Target, a Brevibacillus cell wall hydrolase: MAYPYGEPLENYDELEGRDSVDLLARIIYAEASTESKEGKRGVAFVIQNRKELVRNKAPHHKEFGKKATFESVILHPGQFNGAESDQMLKPVLKSKAWKDSLDIAQNLSDQDNPIGTCLWFNGVKVFQKNTTSNEKYYTGWGGKAKIVEREDIGDHVFFRVEGYSVTK

Starting minibinder: DDDDDDDDDDDDDPYYRLYRRFRLTFRPLRRLLRRYQGAAAKKSDDDGDDARKVVAQLKKRRPQVRQQFQIELFQLRQQ

Predicted structure:
């Protein structure tokens, strides 16, 4: 007998070694539960883009994971606030938010990518605080990084900064 | 995911050293926060009051650790 994805967990260590679909659904839910399905796809494709960057060994690939797996990317320390949330451990399985998150995770190859090659996202208010007044440079990491790609979806701004590419 | 145990063996890589240090600092704080939040919610006596004080301290400390990690990561990116 198999348990459904999103089995309630008590400890974050229990996330390690779990199925890729389960982990992906959990992180989409934790990061974008209140977002549209398009916004949830945005989060999923940040993770997919990072995984592809790691697979290609593109510049700075070690920042995003040791291996080109969903587990390595999702659980890479400090990368996703949602991975540290209660929602990651205990998604509400009857919710539309969970069902949409799971549908995206199970069928990722059939989903349209709404964010191109973006590698990060912030909430809109956080993004505004963490950019220069012209919104050309991201400042949230203690310096200035030139934004070269951006997509706004719902309450998220997806972006990529100069020096990062999914391909070598 | 048969290589999860090898994460600790890439000790000299500056990215993996930074991520391991953050994990070793941040995970204990996260674990403590969940434990004391549970105690604070379940207990209404003197023990609950002590747990609530610890929760307040941890809520201040965790964002500080995360912010320092982000600064160090950006510095590493510039090398």
């Amino acid at each position: 007998m198999a348990y459904p994805y999103g089995e309630p967990l008590e400890n974050y260590d229990e996330l390690e070694g779990r199925d890729s679909v389960d982990l992906l659904a959990r992180i989409i839910y934790a990061e974008a539960s209140t977002e549209s399905k398009e916004g949830k796809r945005g989060v999923a494709f940040v993770i997919q883009n990072r995984k592809e960057l790691v697979r290609n060994k593109a510049p700075h690939h070690k920042e995003f994971g040791k291996k080109a797996t969903f587990e390595s990317v999702i659980l890479h320390p400090g990368q996703f606030n949602g991975a540290e949330s209660d929602q990651m451990l205990k998604p509400v399985l009857k919710s539309k938010a969970w069902k949409d998150s799971l549908d995206i995770a199970q069928n990722l190859s059939d989903q349209d990518n709404p964010i191109g090659t973006c590698l990060w996202f912030n909430g809109v208010k956080v993004f505004q605080k963490n950019t220069t007044s012209n919104e050309k440079y991201y400042t949230g990491w203690g310096g200035k990084a030139k934004i070269v790609e951006r997509e706004d979806i719902g309450d998220h701004v997806f972006f990529r900064v100069e020096g990062y590419s999914v391909t070598k | 995911d048969d290589d999860d145990d090898d994460d600790d063996d890439d000790d000299d890589d500056p990215y993996y050293r930074l991520y391991r240090r953050f994990r070793l600092t941040f995970r204990p704080l996260r674990r403590l926060l969940r434990r004391y939040q549970g105690a604070a919610a379940k207990k209404s006596d003197d023990d609950g009051d002590d747990a609530r004080k610890v929760v307040a301290q941890l809520k201040k400390r965790r964002p500080q650790v995360r912010q320092q990690f982000q600064i160090e990561l950006f510095q590493l990116r510039q090398q």

The binder lays two helices and an acidic loop across the site. There the target offers basic Lys62 and Lys66, acidic Asp13, Glu16, Glu63 and Glu84, a loop through Pro77 and Gly78, and another carrying Trp141. All structures and binding outcomes here are computed, not measured.

## Mutant 1: Phe26Leu, Arg34Lys, Phe69Asn

Binder Phe26 rests on target Glu84, and Phe69 grazes target Pro77 and Gly78. Binder Arg34 lies against target Tyr12 and hydrogen-bonds to the Glu10 backbone. Versus the running best, so far the starting design, this mutant is predicted to bind worse. It has no reliable placement, and no single edit can be blamed.

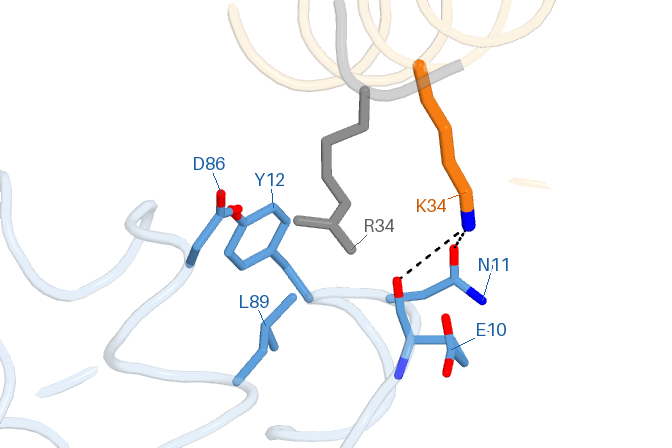
Arg34Lys near target Glu10 and Tyr12, with the old side chain gray, the new one orange and target residues blue. Dashes in these pictures mark polar contacts in a single prediction; some don't hold up in repeat predictions, and the text doesn't count them.

## Mutant 2: Phe69Val

This edit shrinks the second-helix ring that brushes target Pro77 and Gly78. Seemingly, predicted affinity is lower, and the binding pose becomes uncertain. Such light contact explains little; the ring may instead support the binder's own helix packing.

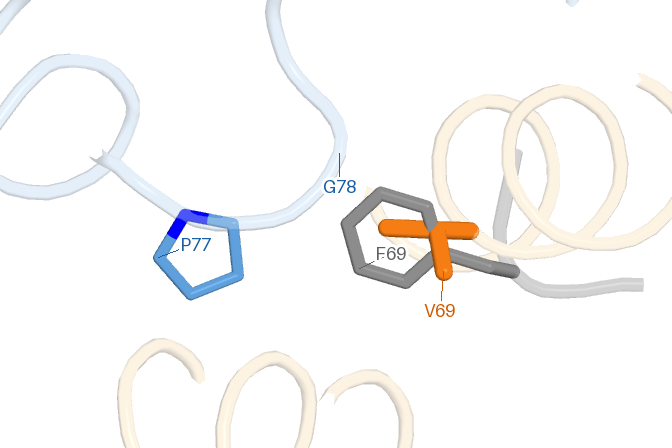
Phe69Val beside target Pro77 and Gly78.

## Mutant 3: Arg66Phe, Phe69Asn

Binder Arg66 hydrogen-bonds to target Asn81, close to where Phe69 skims the target. This variant is a weaker predicted binder than the running best, with no dependable pose. Phenylalanine cannot supply that hydrogen bond, but losing the ring at 69 could also be responsible.

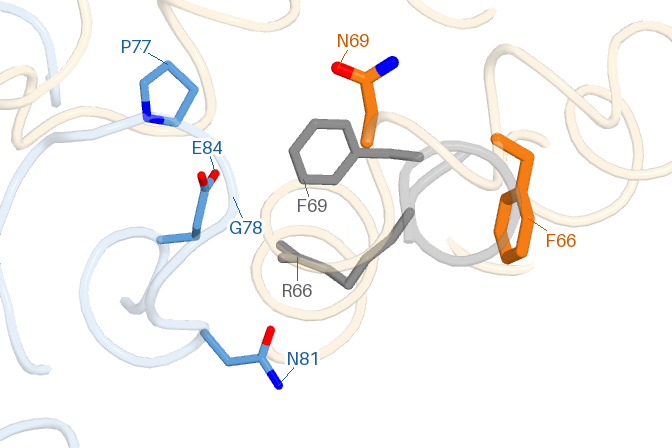
Arg66Phe and Phe69Asn, overlaid on the earlier pose, near target Pro77, Gly78 and Asn81.

## Mutant 4: Asp2Ser, Tyr36His, Arg66Phe

Binder Asp2 and Tyr36 have no lasting target contact, unlike Arg66 with its bond to target Asn81. The binder ends up binding worse in the prediction, and its position is unresolved. Arg66Phe is the natural suspect, though it is not isolated.

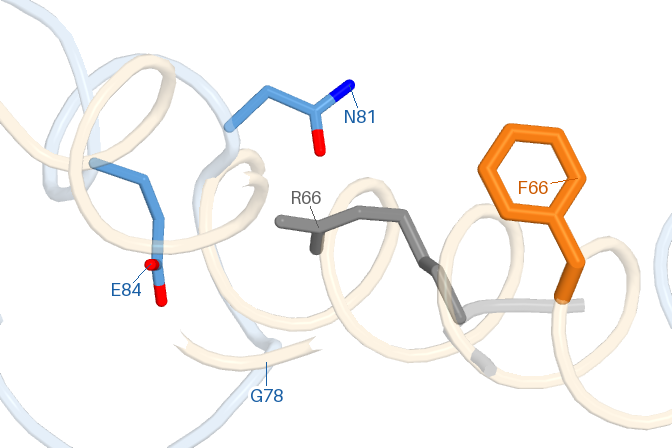
Arg66Phe, overlaid on the earlier pose, near target Gly78, Asn81 and Glu84.

## Mutant 5: Arg34Lys

Binder Arg34, in the first helix, meets target Tyr12 and the Glu10 backbone. When it comes to this edit alone, predicted binding stays about where it was. Lysine keeps the backbone hydrogen bond and gives up the Tyr12 packing, which therefore seems dispensable. The edit is not carried forward.

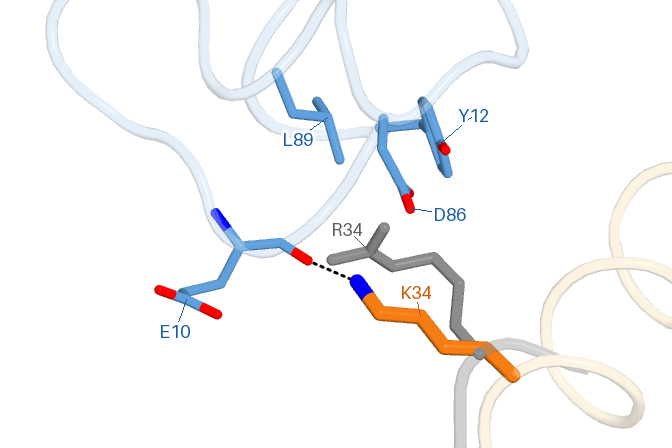
Arg34Lys near target Glu10, Tyr12 and Asp86.

## Mutant 6: Tyr16Phe, Tyr19Glu, Arg77Gln

Binder Tyr16 leans on target Lys62 and Lys66. Binder Tyr19 nestles against target Glu63, His76 and Pro77, hydrogen-bonding to Gln79 and the Glu63 backbone. Binder Arg77 salt-bridges target Glu63 and contacts Trp141 and Tyr164.

Versus the running best, the mutant is expected to bind worse, and no trustworthy pose emerges. Tyr19Glu plausibly hurts most, replacing a well-connected ring with a negative charge beside target Glu63.

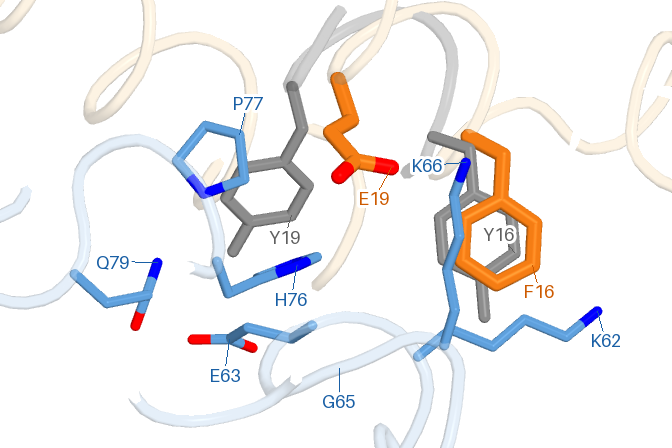
Tyr19Glu and Tyr16Phe among target Lys62, Glu63, Lys66, His76, Pro77 and Gln79.

## Mutant 7: Phe26Leu

Binder Phe26 presses against target Glu84. Predicted affinity with leucine appears about the same, and the running best stays. Leucine only brushes Glu84, suggesting that this packing contributes little. With Arg34Lys also tolerated alone, suspicion for mutant 1 falls on Phe69Asn.

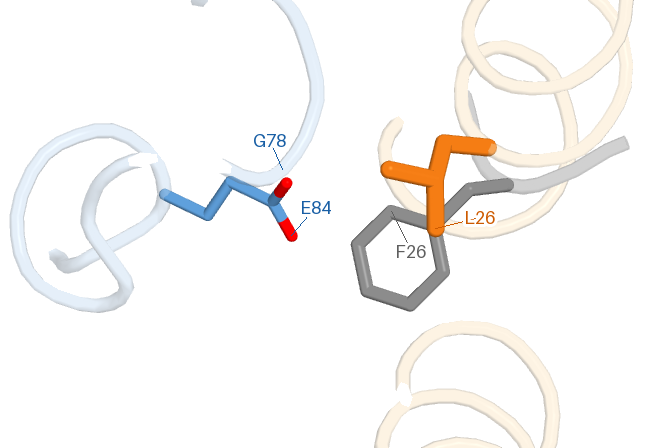
Phe26Leu near target Gly78 and Glu84.

## Mutant 8: Asp3Met, Asp13Gln, Ile71Ala

Binder Asp3 has no steady partner, binder Asp13 salt-bridges target Lys62, and binder Ile71 grazes target Trp141. This variant is a weaker binder than the running best in the model, without a settled pose. Neutralizing position 13 may cost a useful charge pair, although trimming Ile71 could matter too.

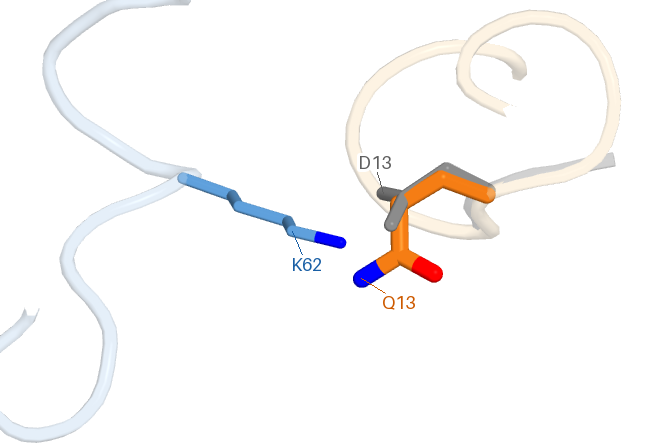
Binder Asp13Gln beside target Lys62.

## Mutant 9: Tyr15Lys

Binder Tyr15 hydrogen-bonds to target His60 and lies across Lys62 and Glu63. With lysine, the binder ends up with worse predicted binding and cannot be placed with confidence. Likely causes are the missing ring and hydroxyl, and a new positive charge near target Lys62.

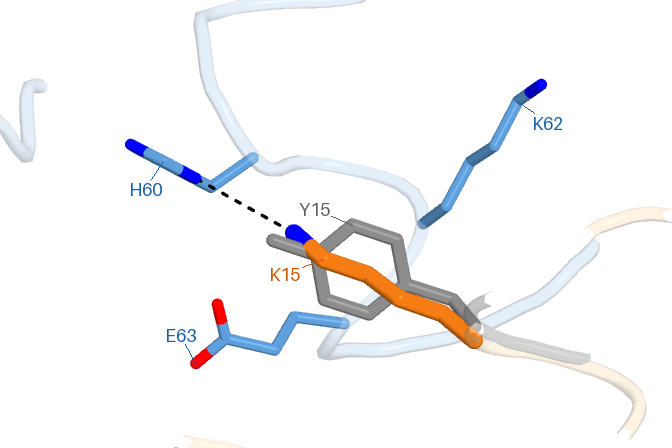
Tyr15Lys near target His60, Lys62 and Glu63.

## Mutant 10: Asp2Ser, Arg23Lys, Pro63Gln

Of these binder residues, only Arg23 holds a steady contact, a salt bridge to target Glu16. Now predicted binding gets better, and this mutant becomes the running best.

Lys23 just reaches target Pro77, while Ser2 and Gln63 stay clear of the target. Elsewhere, binder Gln70 gains a hydrogen bond to target Trp141, and binder Arg27 loses its bridge to target Asp13. These contacts hardly explain the gain. Removing proline may steady the second helix, but that edit is not tested alone.

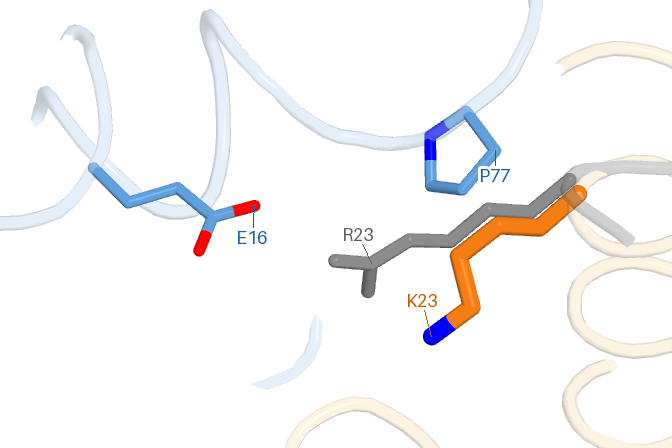
Arg23Lys near target Glu16 and Pro77.

## Mutant 11: Arg66Asn, Phe74Ile

Binder Arg66 now packs against target Asn81, and Phe74 covers target Trp141 and Gly143. Versus the running best, the pair is predicted to bind far worse.

Asn66 loses touch with the target, while Ile74 still meets Trp141, along with Gly142. Hydrogen bonds from binder Tyr15 and Gln70 vanish, and salt bridges gained by binder Lys23 and Arg27 do not compensate. Reach at 66, a flat ring at 74, or both probably help seat the helix.

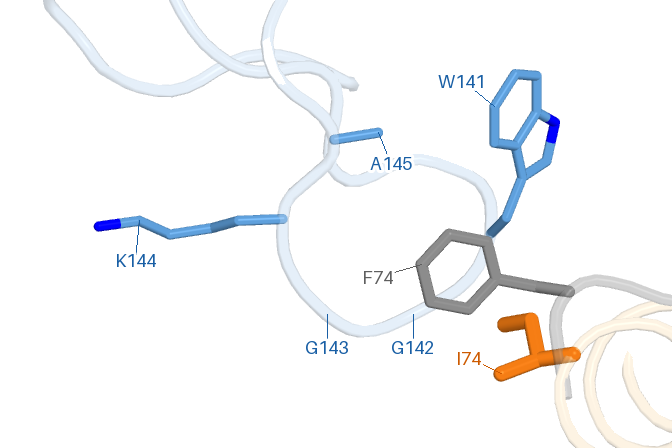
Phe74Ile against the target loop from Trp141 to Ala145.

## Mutant 12: Tyr16Asp, Arg77Ala

Binder Tyr16 lies on target Lys62 and Lys66, while Arg77 bridges to target Glu63 and touches Trp141 and Tyr164. Predicted affinity comes out higher, so both edits join the running best.

Asp16 salt-bridges target Lys62, and Ala77 tucks against target His60. Binder Asp9 also pairs with target Lys66, Arg30 with target Asp13, and Arg62 with the target's Glu84 backbone, while some other contacts lapse. An acid plausibly suits this lysine-rich patch, and alanine may ease crowding, but their shares cannot be separated.

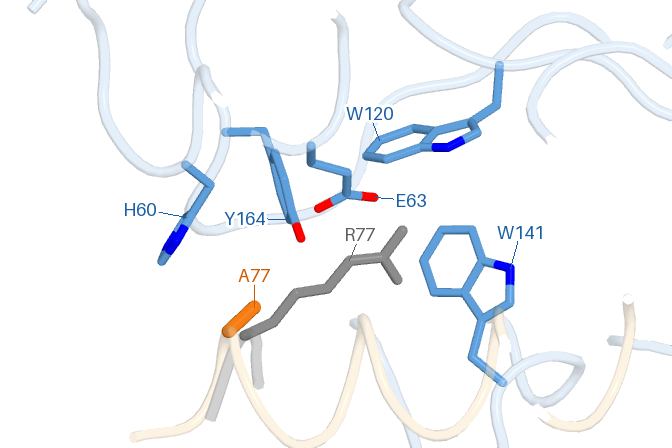
Arg77Ala among target His60, Glu63, Trp141 and Tyr164.

## Mutant 13: Phe22Val, Ala77Arg

Binder Phe22 sits on target Pro77 and Gly78, and Ala77 on target His60. This variant is a much weaker predicted binder than the running best.

Arg77 regains target Glu63, Trp141 and Tyr164, but Val22 reaches only Pro77, and binder Gln67 loses its bond to the target's Gly140 backbone. Glycine leaves the backbone exposed, so a broad ring may cover it better than valine. Either edit could be at fault; restored contacts do not guarantee a gain.

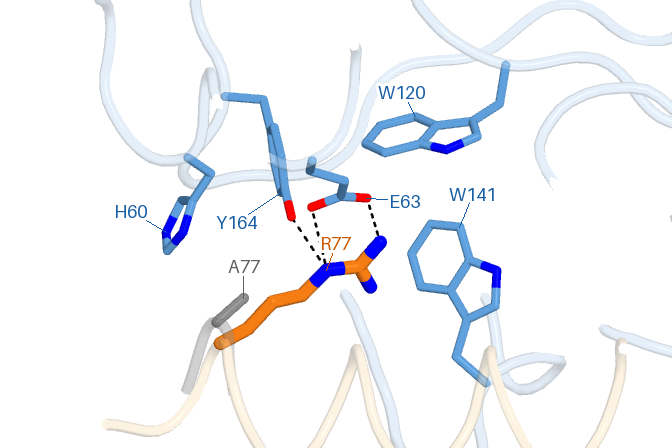
Ala77Arg among target His60, Glu63, Trp141 and Tyr164.

## Mutant 14: Gln70Phe

In the running best, binder Gln70 makes only glancing contact with target Trp141. With phenylalanine, the binder ends up binding better in the model, and the edit is kept. The ring packs against target Gln79 and Trp141, probably burying surface that glutamine leaves open. Binder Phe26 also settles onto target Gly78, while Arg66 loses its packing on target Asn81.

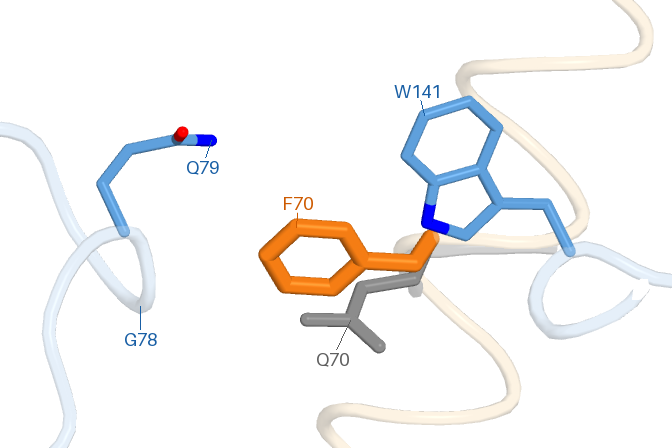
Gln70Phe near target Gly78, Gln79 and Trp141.

## Mutant 15: Phe22Val, Arg66Phe

Binder Phe22 covers target Pro77 and Gly78, and Arg66 hydrogen-bonds to target Asn81 and the Gly78 backbone. For this pair, predicted binding gets far worse, and no reliable pose remains. Both edits alter the grip on the same target loop, a likely reason for the drop.

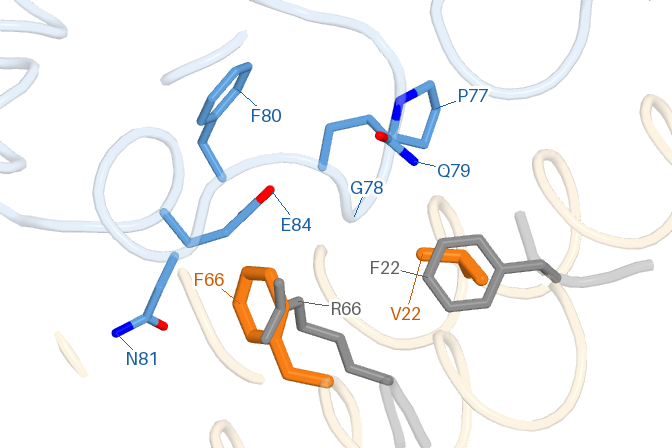
Arg66Phe and Phe22Val along the target stretch from Pro77 to Asn81.

## What the predictions favor

The overall best is mutant 14, carrying Asp2Ser, Tyr16Asp, Arg23Lys, Pro63Gln, Gln70Phe and Arg77Ala. Its interface is confidently modelled, and it is predicted to bind far better than the start.

Final sequence: DSDDDDDDDDDDDPYDRLYRRFKLTFRPLRRLLRRYQGAAAKKSDDDGDDARKVVAQLKKRRQQVRQQFFIELFQLAQQ

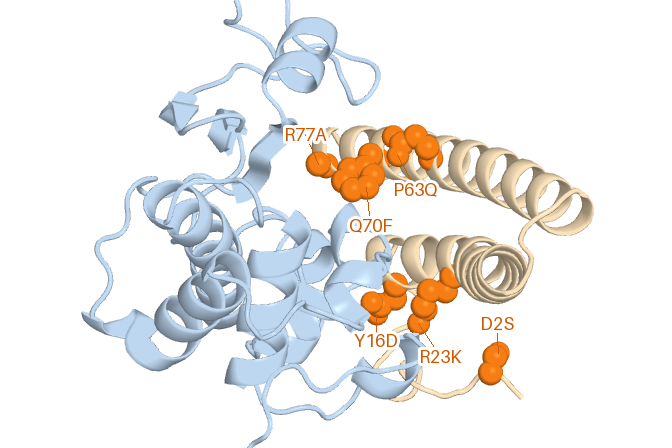
The final complex, with the target pale blue, the binder pale orange and side chains changed from the start as orange spheres.

The predictions favor an aromatic core on the binder. Single edits support Tyr15 by target His60, Phe70 against target Trp141, and Phe69 despite its slight contact. Combined edits suggest keeping Tyr19 and Phe22 over target Pro77, and Phe74 on target Trp141.

Around that core, they lean toward acids at binder positions 13 and 16 facing target Lys62, a long hydrogen-bond donor such as Arg66 reaching target Gly78 and Asn81, and a small residue at 77, all on evidence from combined edits. Binder position 26 tolerates leucine, and 34 tolerates lysine. The changes to avoid are shrinking the core rings, placing like charges near target Lys62 or Glu63, and giving up the arginine at 66.